The target is the small ribosomal subunit protein bS6 from Thermotogota.

Target sequence: MRIYETMFIIKPDVSEEERNKLVENVKKFLEERVKAQVETVDRWGIRKLAYKIGKYFEGDYTVMYFRSNGQGLDQLENYFKVHPEFMRWQTFRREDLEKKERRAARQKTGETQENVSQEESSTN

Starting binder sequence: DEERKTLIIEIFDGKFPYFGDDVSALSPENRALHLRFSRIIFDPDVSIETLKAALAEIRRLIAQ

Here is the predicted structure of the unmutated complex.
Amino acid sequence: MRIYETMFIIKPDVSEEERNKLVENVKKFLEERVKAQVETVDRWGIRKLAYKIGKYFEGDYTVMYFRSNGQGLDQLENYFKVHPEFMRWQTFRREDLEKKERRAARQKTGETQENVSQEESSTN
Amino acid sequence: DEERKTLIIEIFDGKFPYFGDDVSALSPENRALHLRFSRIIFDPDVSIETLKAALAEIRRLIAQ
Repeated sequence: MRIYETMFIIKPDVSEEERNKLVENVKKFLEERVKAQVETVDRWGIRKLAYKIGKYFEGDYTVMYFRSNGQGLDQLENYFKVHPEFMRWQTFRREDLEKKERRAARQKTGETQENVSQEESSTN
Repeated sequence: DEERKTLIIEIFDGKFPYFGDDVSALSPENRALHLRFSRIIFDPDVSIETLKAALAEIRRLIAQ
């Protein structure tokens, strides 16, 4: 199972109620079409853009953290492309977190002893 | 906090060659830089100092 984060920006002149609906729709798309397990939805709210996009100086930022088998992410990309309320988006695979979880799941607190062996070597 | 989010926005919004709209179109070198900097901005425990250093490094690479 893979770990992903996606960050996207909604146009600020879309009403707050509609922006909330858009965020929920992205979550539903991830759950229903991508078959993802959405674990967090972090709403940053309206923020100044680092650079103007079209006529806009601000945007509504959201970050979602989810787990997926990796299929359907092209459909997520296309979802953002076909809904003009989204100004910018990017999805990133967190292989670093996946590796951390695999190590934690196998190493029942030091059973593999990789760190203990290094520690003992450095203390001599 | 608000300073952290501002710095992340600077990195995310930037039109830097390493942080584009279509990651699959990036060269292998630029994709590696994208992965590196994306991990920094998405790490909830990343320090303000690390974010400032990342932004400074990105700006230095662009100025080349």

All structures and effects described here come from computational predictions of the binding interface, not from measurements.

Round 1 introduces F19H in the binder's first helix. As far as binding the target goes, it is predicted to be highly beneficial. Phe19 rests against the target's Gln90, whereas His19 makes no lasting contact and the binder shifts its pose. Binder Lys15 and Ser38 now hydrogen bond to Gln90, and Ile62 in the third helix meets target Tyr51, while binder Phe12 loses a backbone hydrogen bond to target Arg88 and binder Arg39 leaves target Asp96. The gain probably comes from this repositioning, and the variant becomes the parent.

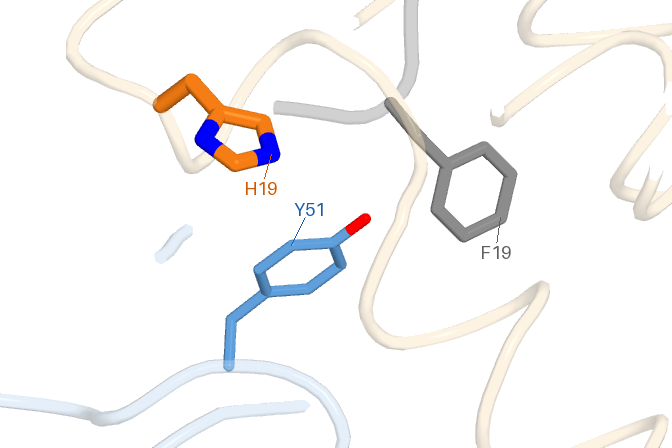
F19H near target Tyr51, with the old binder laid onto the new pose, the old side chain in gray, the new in orange and target residues in blue. In every panel, a dashed line is a polar contact in that particular model; a bond that most other predictions lack is treated as absent in the text.

Round 2 makes K15Q, also in the first helix. Relative to the parent, it makes the predicted interaction stronger. Lys15 hydrogen bonds to the target's Gln90, while the shorter, uncharged Gln15 only grazes it in this model, so the contacts do not explain the gain. Gln15 is carried forward.

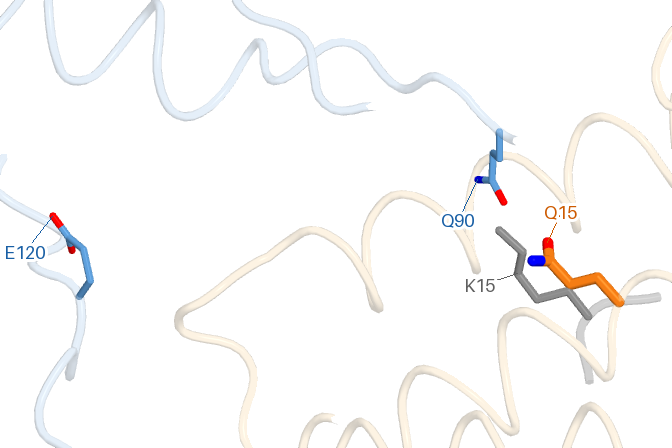
K15Q with target Gln90 and Glu120.

Round 3 tests F42L in the second helix. With it applied, binding is presumably reduced. Phe42 lies against the target's Glu5, Met7 and Phe92, and its backbone hydrogen bonds to Arg94. Leu42 keeps all of this except the contact with Met7. Although binder His34 gains a hydrogen bond to target Gln90, the smaller side chain seems to fill this site less well than a ring. Phe42 stays.

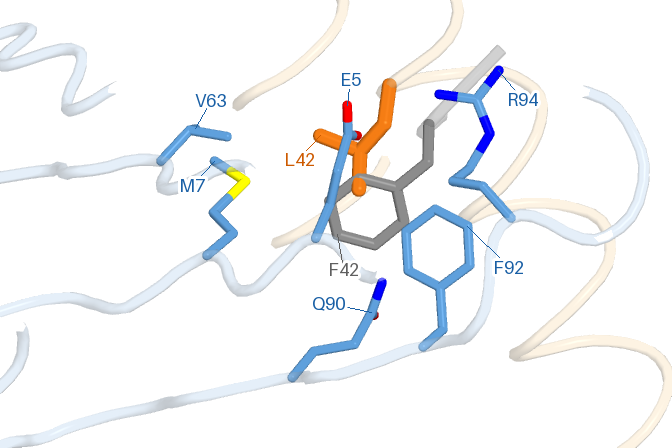
F42L with target Glu5, Met7, Phe92 and Arg94.

Round 4 places D45Q in the loop after the second helix. Predicted affinity is essentially unchanged. Neither Asp45 nor Gln45 is in sustained contact with the target, which is probably why removing the charge matters so little. The parent is kept.

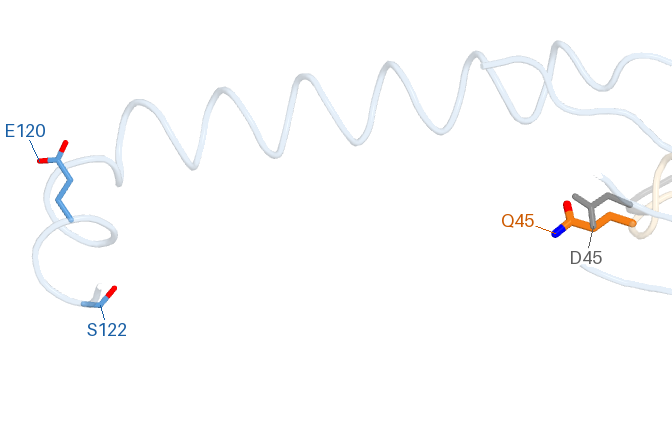
D45Q with target Glu120 and Ser122.

Round 5 combines G14F and F16E in the first helix. For binding, the pair is predicted to be highly detrimental. Gly14 only brushes the target's Tyr51, whereas Phe14 presses against Ala50 and Tyr51. Glu16 lies against target Arg88 as Phe16 does, but forms no salt bridge with it. Binder Asp13 picks up contacts with Tyr51 and Arg88, yet binder Asp21 loses its salt bridge to Arg88 and Ile62 parts from Tyr51. Added bulk at position 14 or the loss of the ring at 16 could be responsible, and neither substitution is retained.

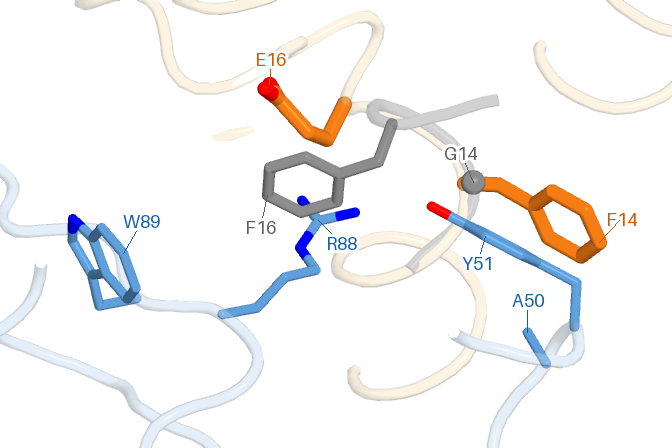
G14F and F16E with target Ala50, Tyr51, Arg88 and Trp89.

Round 6 reverses a charge in the second helix with R39E. The modelled interaction is neither stronger nor weaker than the parent's. Arg39 and Glu39 both lean on the target's Phe92, suggesting that the carbon stretch of the side chain matters more than the charge at its tip. Arg39 remains.

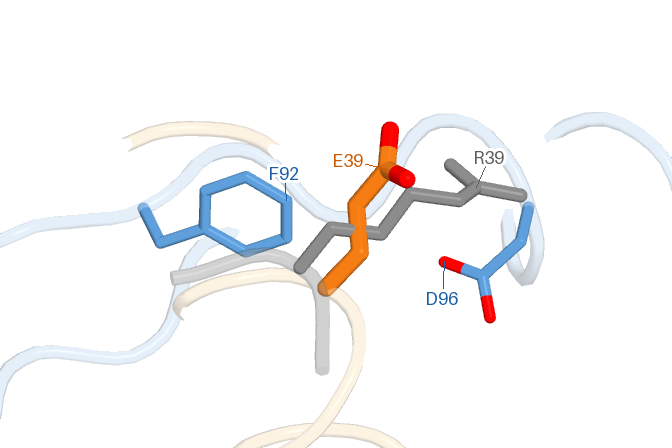
R39E with target Phe92 and Asp96.

Round 7 applies I9L to the first helix, and binding is expected to be reduced. The binder's Ile9 nestles against target Trp44, Arg47 and Tyr61, but Leu9 reaches only Arg47 and Tyr61. The two side chains are equally large and similarly hydrophobic, so shape is the likely cause: isoleucine branches closer to the backbone, which may be what lets it meet Trp44. Ile9 is retained.

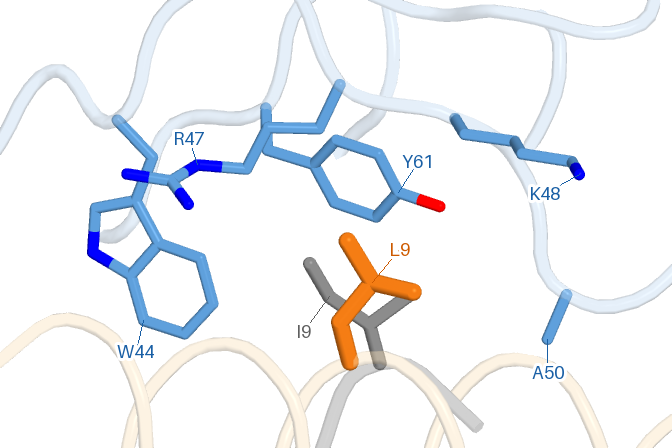
I9L with target Trp44, Arg47 and Tyr61.

Round 8 brings P17N to the first helix. Computed affinity is greatly improved. Pro17 and Asn17 both sit against the target's Tyr51, and the new contacts arise elsewhere, as binder Phe16 packs against target Gln90 and binder His34 hydrogen bonds to it. Proline restricts the backbone and lacks the amide hydrogen used in helical hydrogen bonding, so replacing it may let this stretch settle more closely onto the target. This design is the new parent.

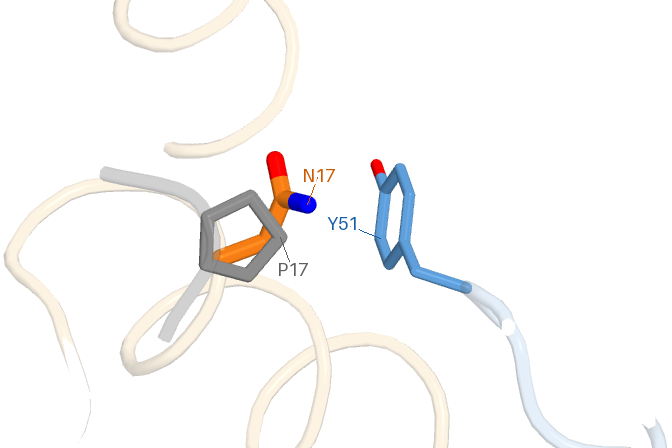
P17N with target Tyr51.

Round 9 pairs D13R in the first helix with L35Y in the second. Together they are predicted to be very detrimental, and the variant cannot be placed on the target with confidence. In the parent, Asp13 lies against target Ala50 and hydrogen bonds to both its backbone and Tyr61, while Leu35 only skims target Phe92. A long, positive arginine would be unlikely to reproduce the aspartate's bonds, but the bulkier Tyr35 may also contribute, and there is no reliable structure to consult. Both are discarded.

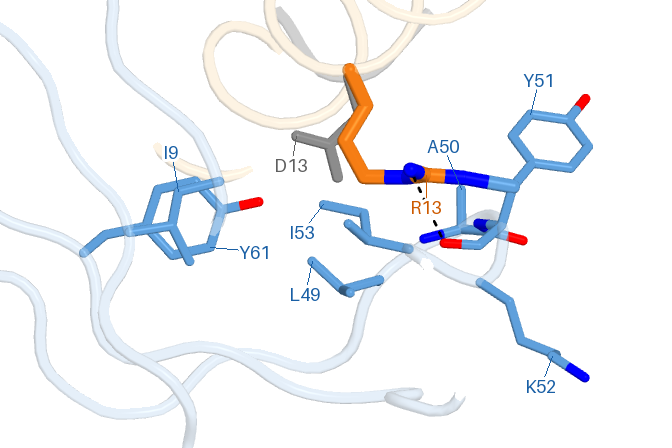
D13R with target Ala50, Tyr51 and Tyr61.

Round 10 tries D21Y in the loop after the first helix. Relative to the parent, it makes the predicted interaction weaker. Asp21 forms a salt bridge with the target's Arg88, whereas Tyr21 merely rests against that residue. Binder Phe12 also loses touch with Arg88, while binder Ile8 gains target Met7. An aromatic ring appears to be a poor replacement for the charge pairing, so Asp21 stays.

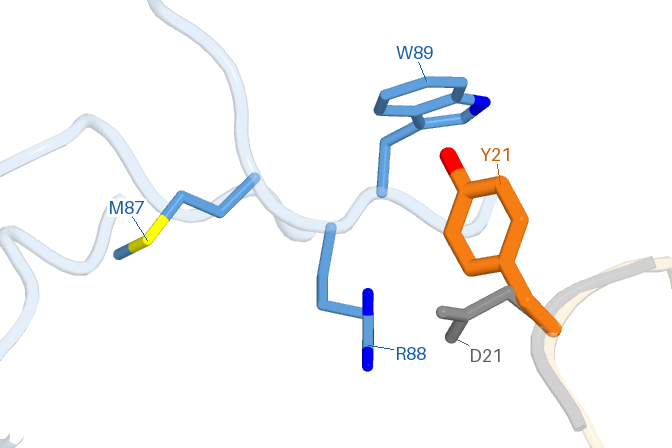
D21Y with target Met87, Arg88 and Trp89.

Round 11 combines E10D and H19F in the first helix. With both applied, binding is presumably enhanced. Asp10 touches the target's Ala50 just as Glu10 does, and neither His19 nor the restored Phe19 holds a contact. Elsewhere, binder Ile8 gains target Met7, and Phe12 trades Arg88 for the aromatic Tyr61 and Trp89, while Phe16 and His34 let go of target Gln90. Better seating of Phe12 may underlie the gain, though the substitutions are not separated here. Both are carried forward, so histidine at position 19 is evidently not needed in this background.

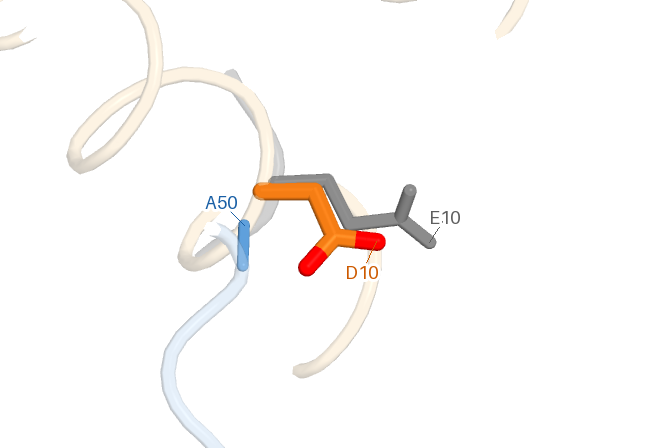
E10D with target Ala50.

Round 12 makes F12H in the first helix. Predicted affinity is sharply reduced. Phe12 sits among the target's Met7, Ile9, Tyr61, Trp89 and Gln90, and the smaller, more polar His12 keeps only Met7. Binder Ile8 loses Met7, and Gln15 loses the hydrogen bond it has by now formed with Gln90. New contacts from binder Asp13 to target Leu49, Phe42 to Gln90 and Asp45 to Lys100 do not compensate. This largely hydrophobic site seems to need a full nonpolar ring, and Phe12 is kept.

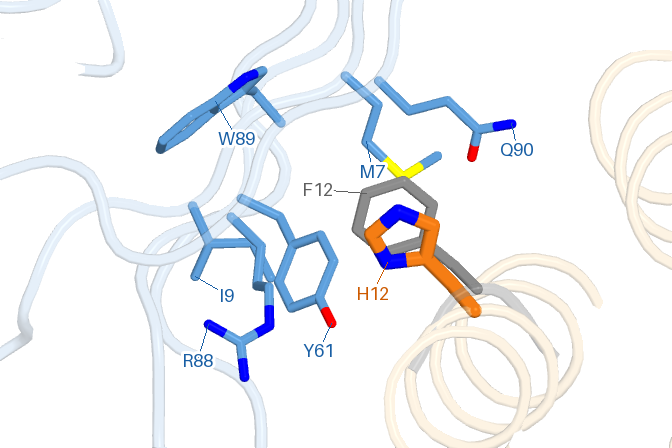
F12H with target Met7, Ile9, Tyr61, Trp89 and Gln90.

Round 13 puts P44R in the loop after the second helix. As far as binding goes, it is predicted to be neutral. Pro44 makes only glancing contact with the target's Arg94. Arg44 reaches target Tyr65 but also brings its positive charge close to Arg94, so packing and repulsion may cancel. The parent stands.

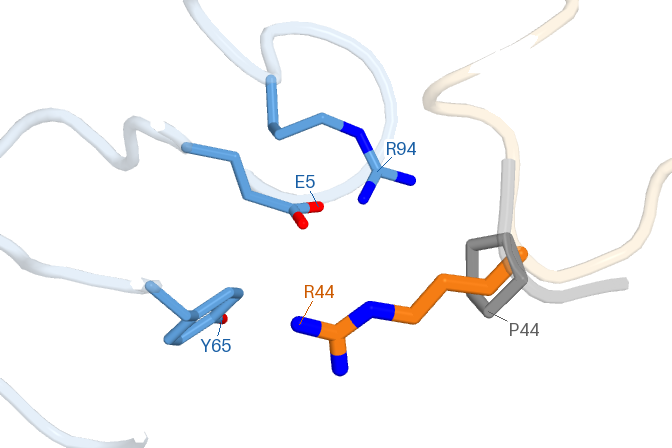
P44R with target Glu5, Tyr65 and Arg94.

Round 14 tests D10E, restoring the original residue. The modelled interaction is about as strong as the parent's. Either acidic side chain rests on the target's Ala50, so the extra length seems unimportant. This also suggests that the gain in round 11 owes more to H19F, presumably acting indirectly. Asp10 remains.

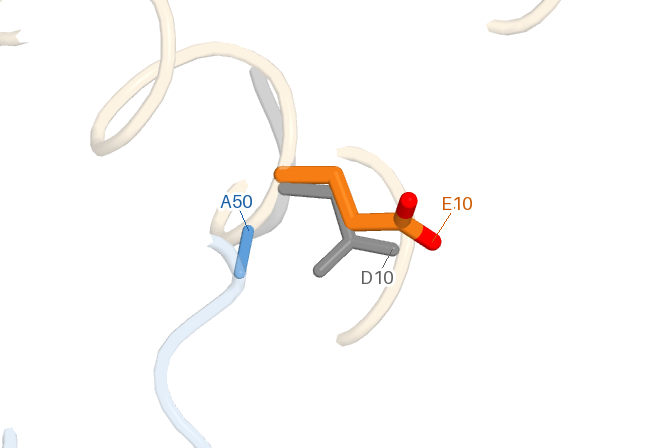
D10E with target Ala50.

Round 15 applies F42K to the second helix, and binding is expected to be greatly reduced. Lys42 keeps the contacts with target Glu5, Phe92 and Arg94 and even adds a salt bridge to Glu5, but like Leu42 it misses Met7. The damage spreads, as binder Ile8 loses Met7, Phe12 loses Trp89 and Gln15 loses its hydrogen bond to Gln90. A charge pair apparently cannot replace the ring's nonpolar packing, and Phe42 stays.

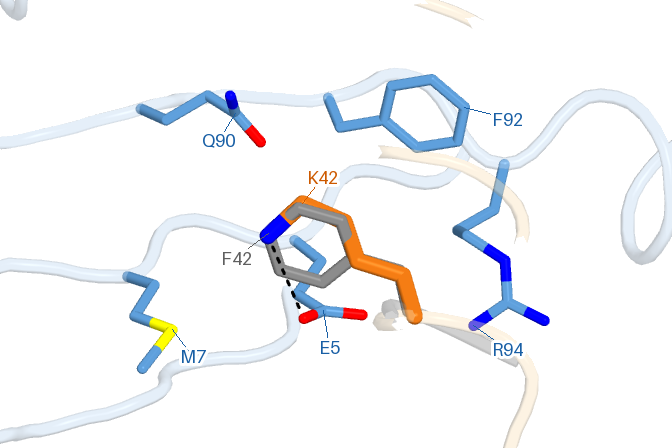
F42K with target Glu5, Met7, Phe92 and Arg94.

Round 16 introduces L33K in the second helix. Computed affinity is about the same. Neither Leu33 nor Lys33 engages the target, which probably explains why a switch from hydrophobic to charged is tolerated. The substitution is not adopted.

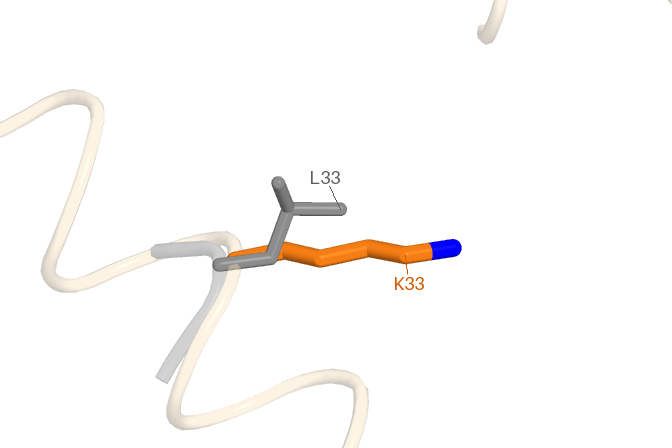
L33K, with no target residue close enough to be drawn.

Round 17 makes E2Q at the start of the first helix. For binding, it is predicted to be neutral. Glu2 forms a salt bridge with the target's Arg47, and Gln2 replaces it with a hydrogen bond. A polar partner seems sufficient here, with or without a charge. Glu2 is retained.

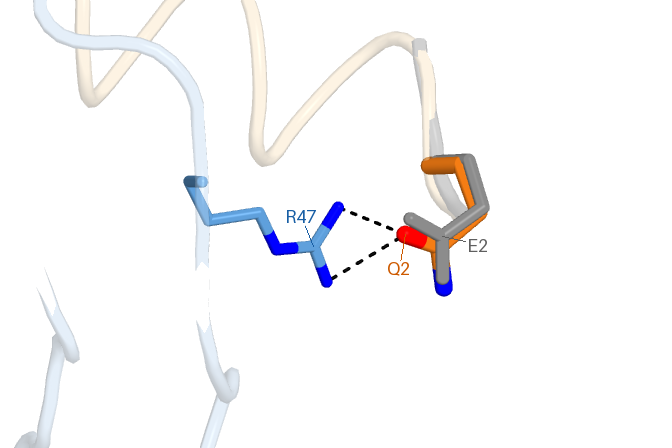
E2Q with target Arg47.

Round 18 tries K5R in the first helix. Relative to the parent, the predicted interaction is neither stronger nor weaker. Both side chains lie against the target's Trp44 and near the like charge of Arg47. Arg5 adds a salt bridge to target Asp42, perhaps too exposed to solvent to count for much. Lys5 stays.

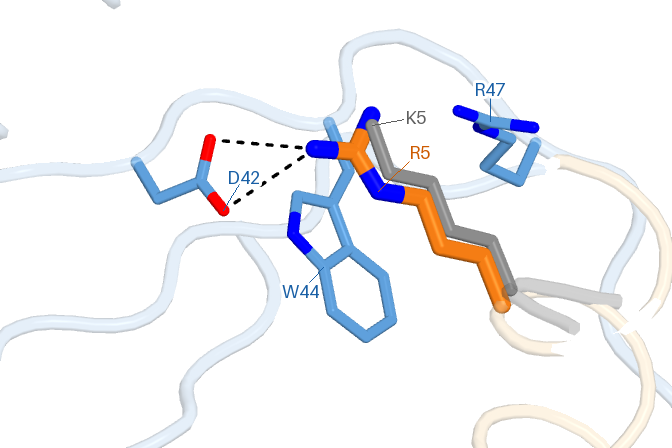
K5R with target Asp42, Trp44 and Arg47.

The best design overall is the one from round 11, which has a confidently modelled interface and is predicted to bind far better than the start. It carries E10D, K15Q and P17N, with position 19 back to phenylalanine.

Final binder sequence: DEERKTLIIDIFDGQFNYFGDDVSALSPENRALHLRFSRIIFDPDVSIETLKAALAEIRRLIAQ

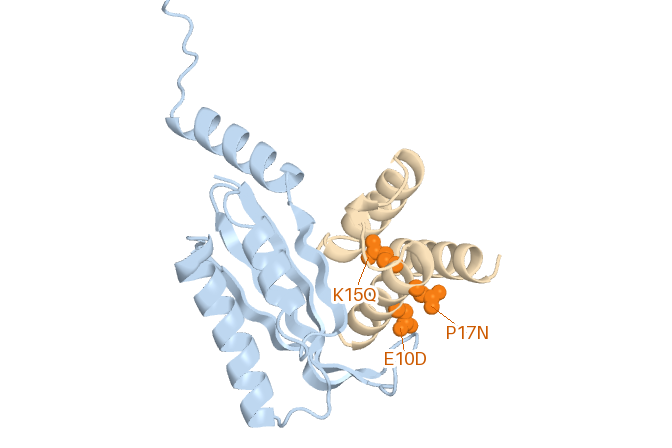
The whole final complex, with the target in pale blue, the binder in pale orange and side chains that differ from the start as orange spheres.

Against this target, the predictions favor a binder that covers the strand surface with well-fitted nonpolar side chains. Phenylalanine is preferred at binder position 12, among the target's Met7, Ile9, Tyr61 and Trp89, and at position 42, against Met7 and Phe92. Isoleucine at position 9 joins binder Ile8 on target Trp44. Smaller or more polar replacements for either phenylalanine are best avoided, as is leucine at 9.

Around this core, the models favor aspartate at binder position 21 to pair with target Arg88, glutamine over lysine at 15 beside Gln90, and asparagine over proline at 17 beside Tyr51. Binder Asp13, hydrogen bonded to Ala50 and Tyr61, looks worth preserving, as do Gly14, Phe16 and Leu35, though these are only changed in pairs, so their individual importance is uncertain. The preference at position 19 appears to depend on the rest of the sequence. Binder positions 2, 5, 10, 33, 39, 44 and 45 tolerate the alternatives tried, and an added salt bridge brings no predicted benefit, least of all when it costs hydrophobic packing.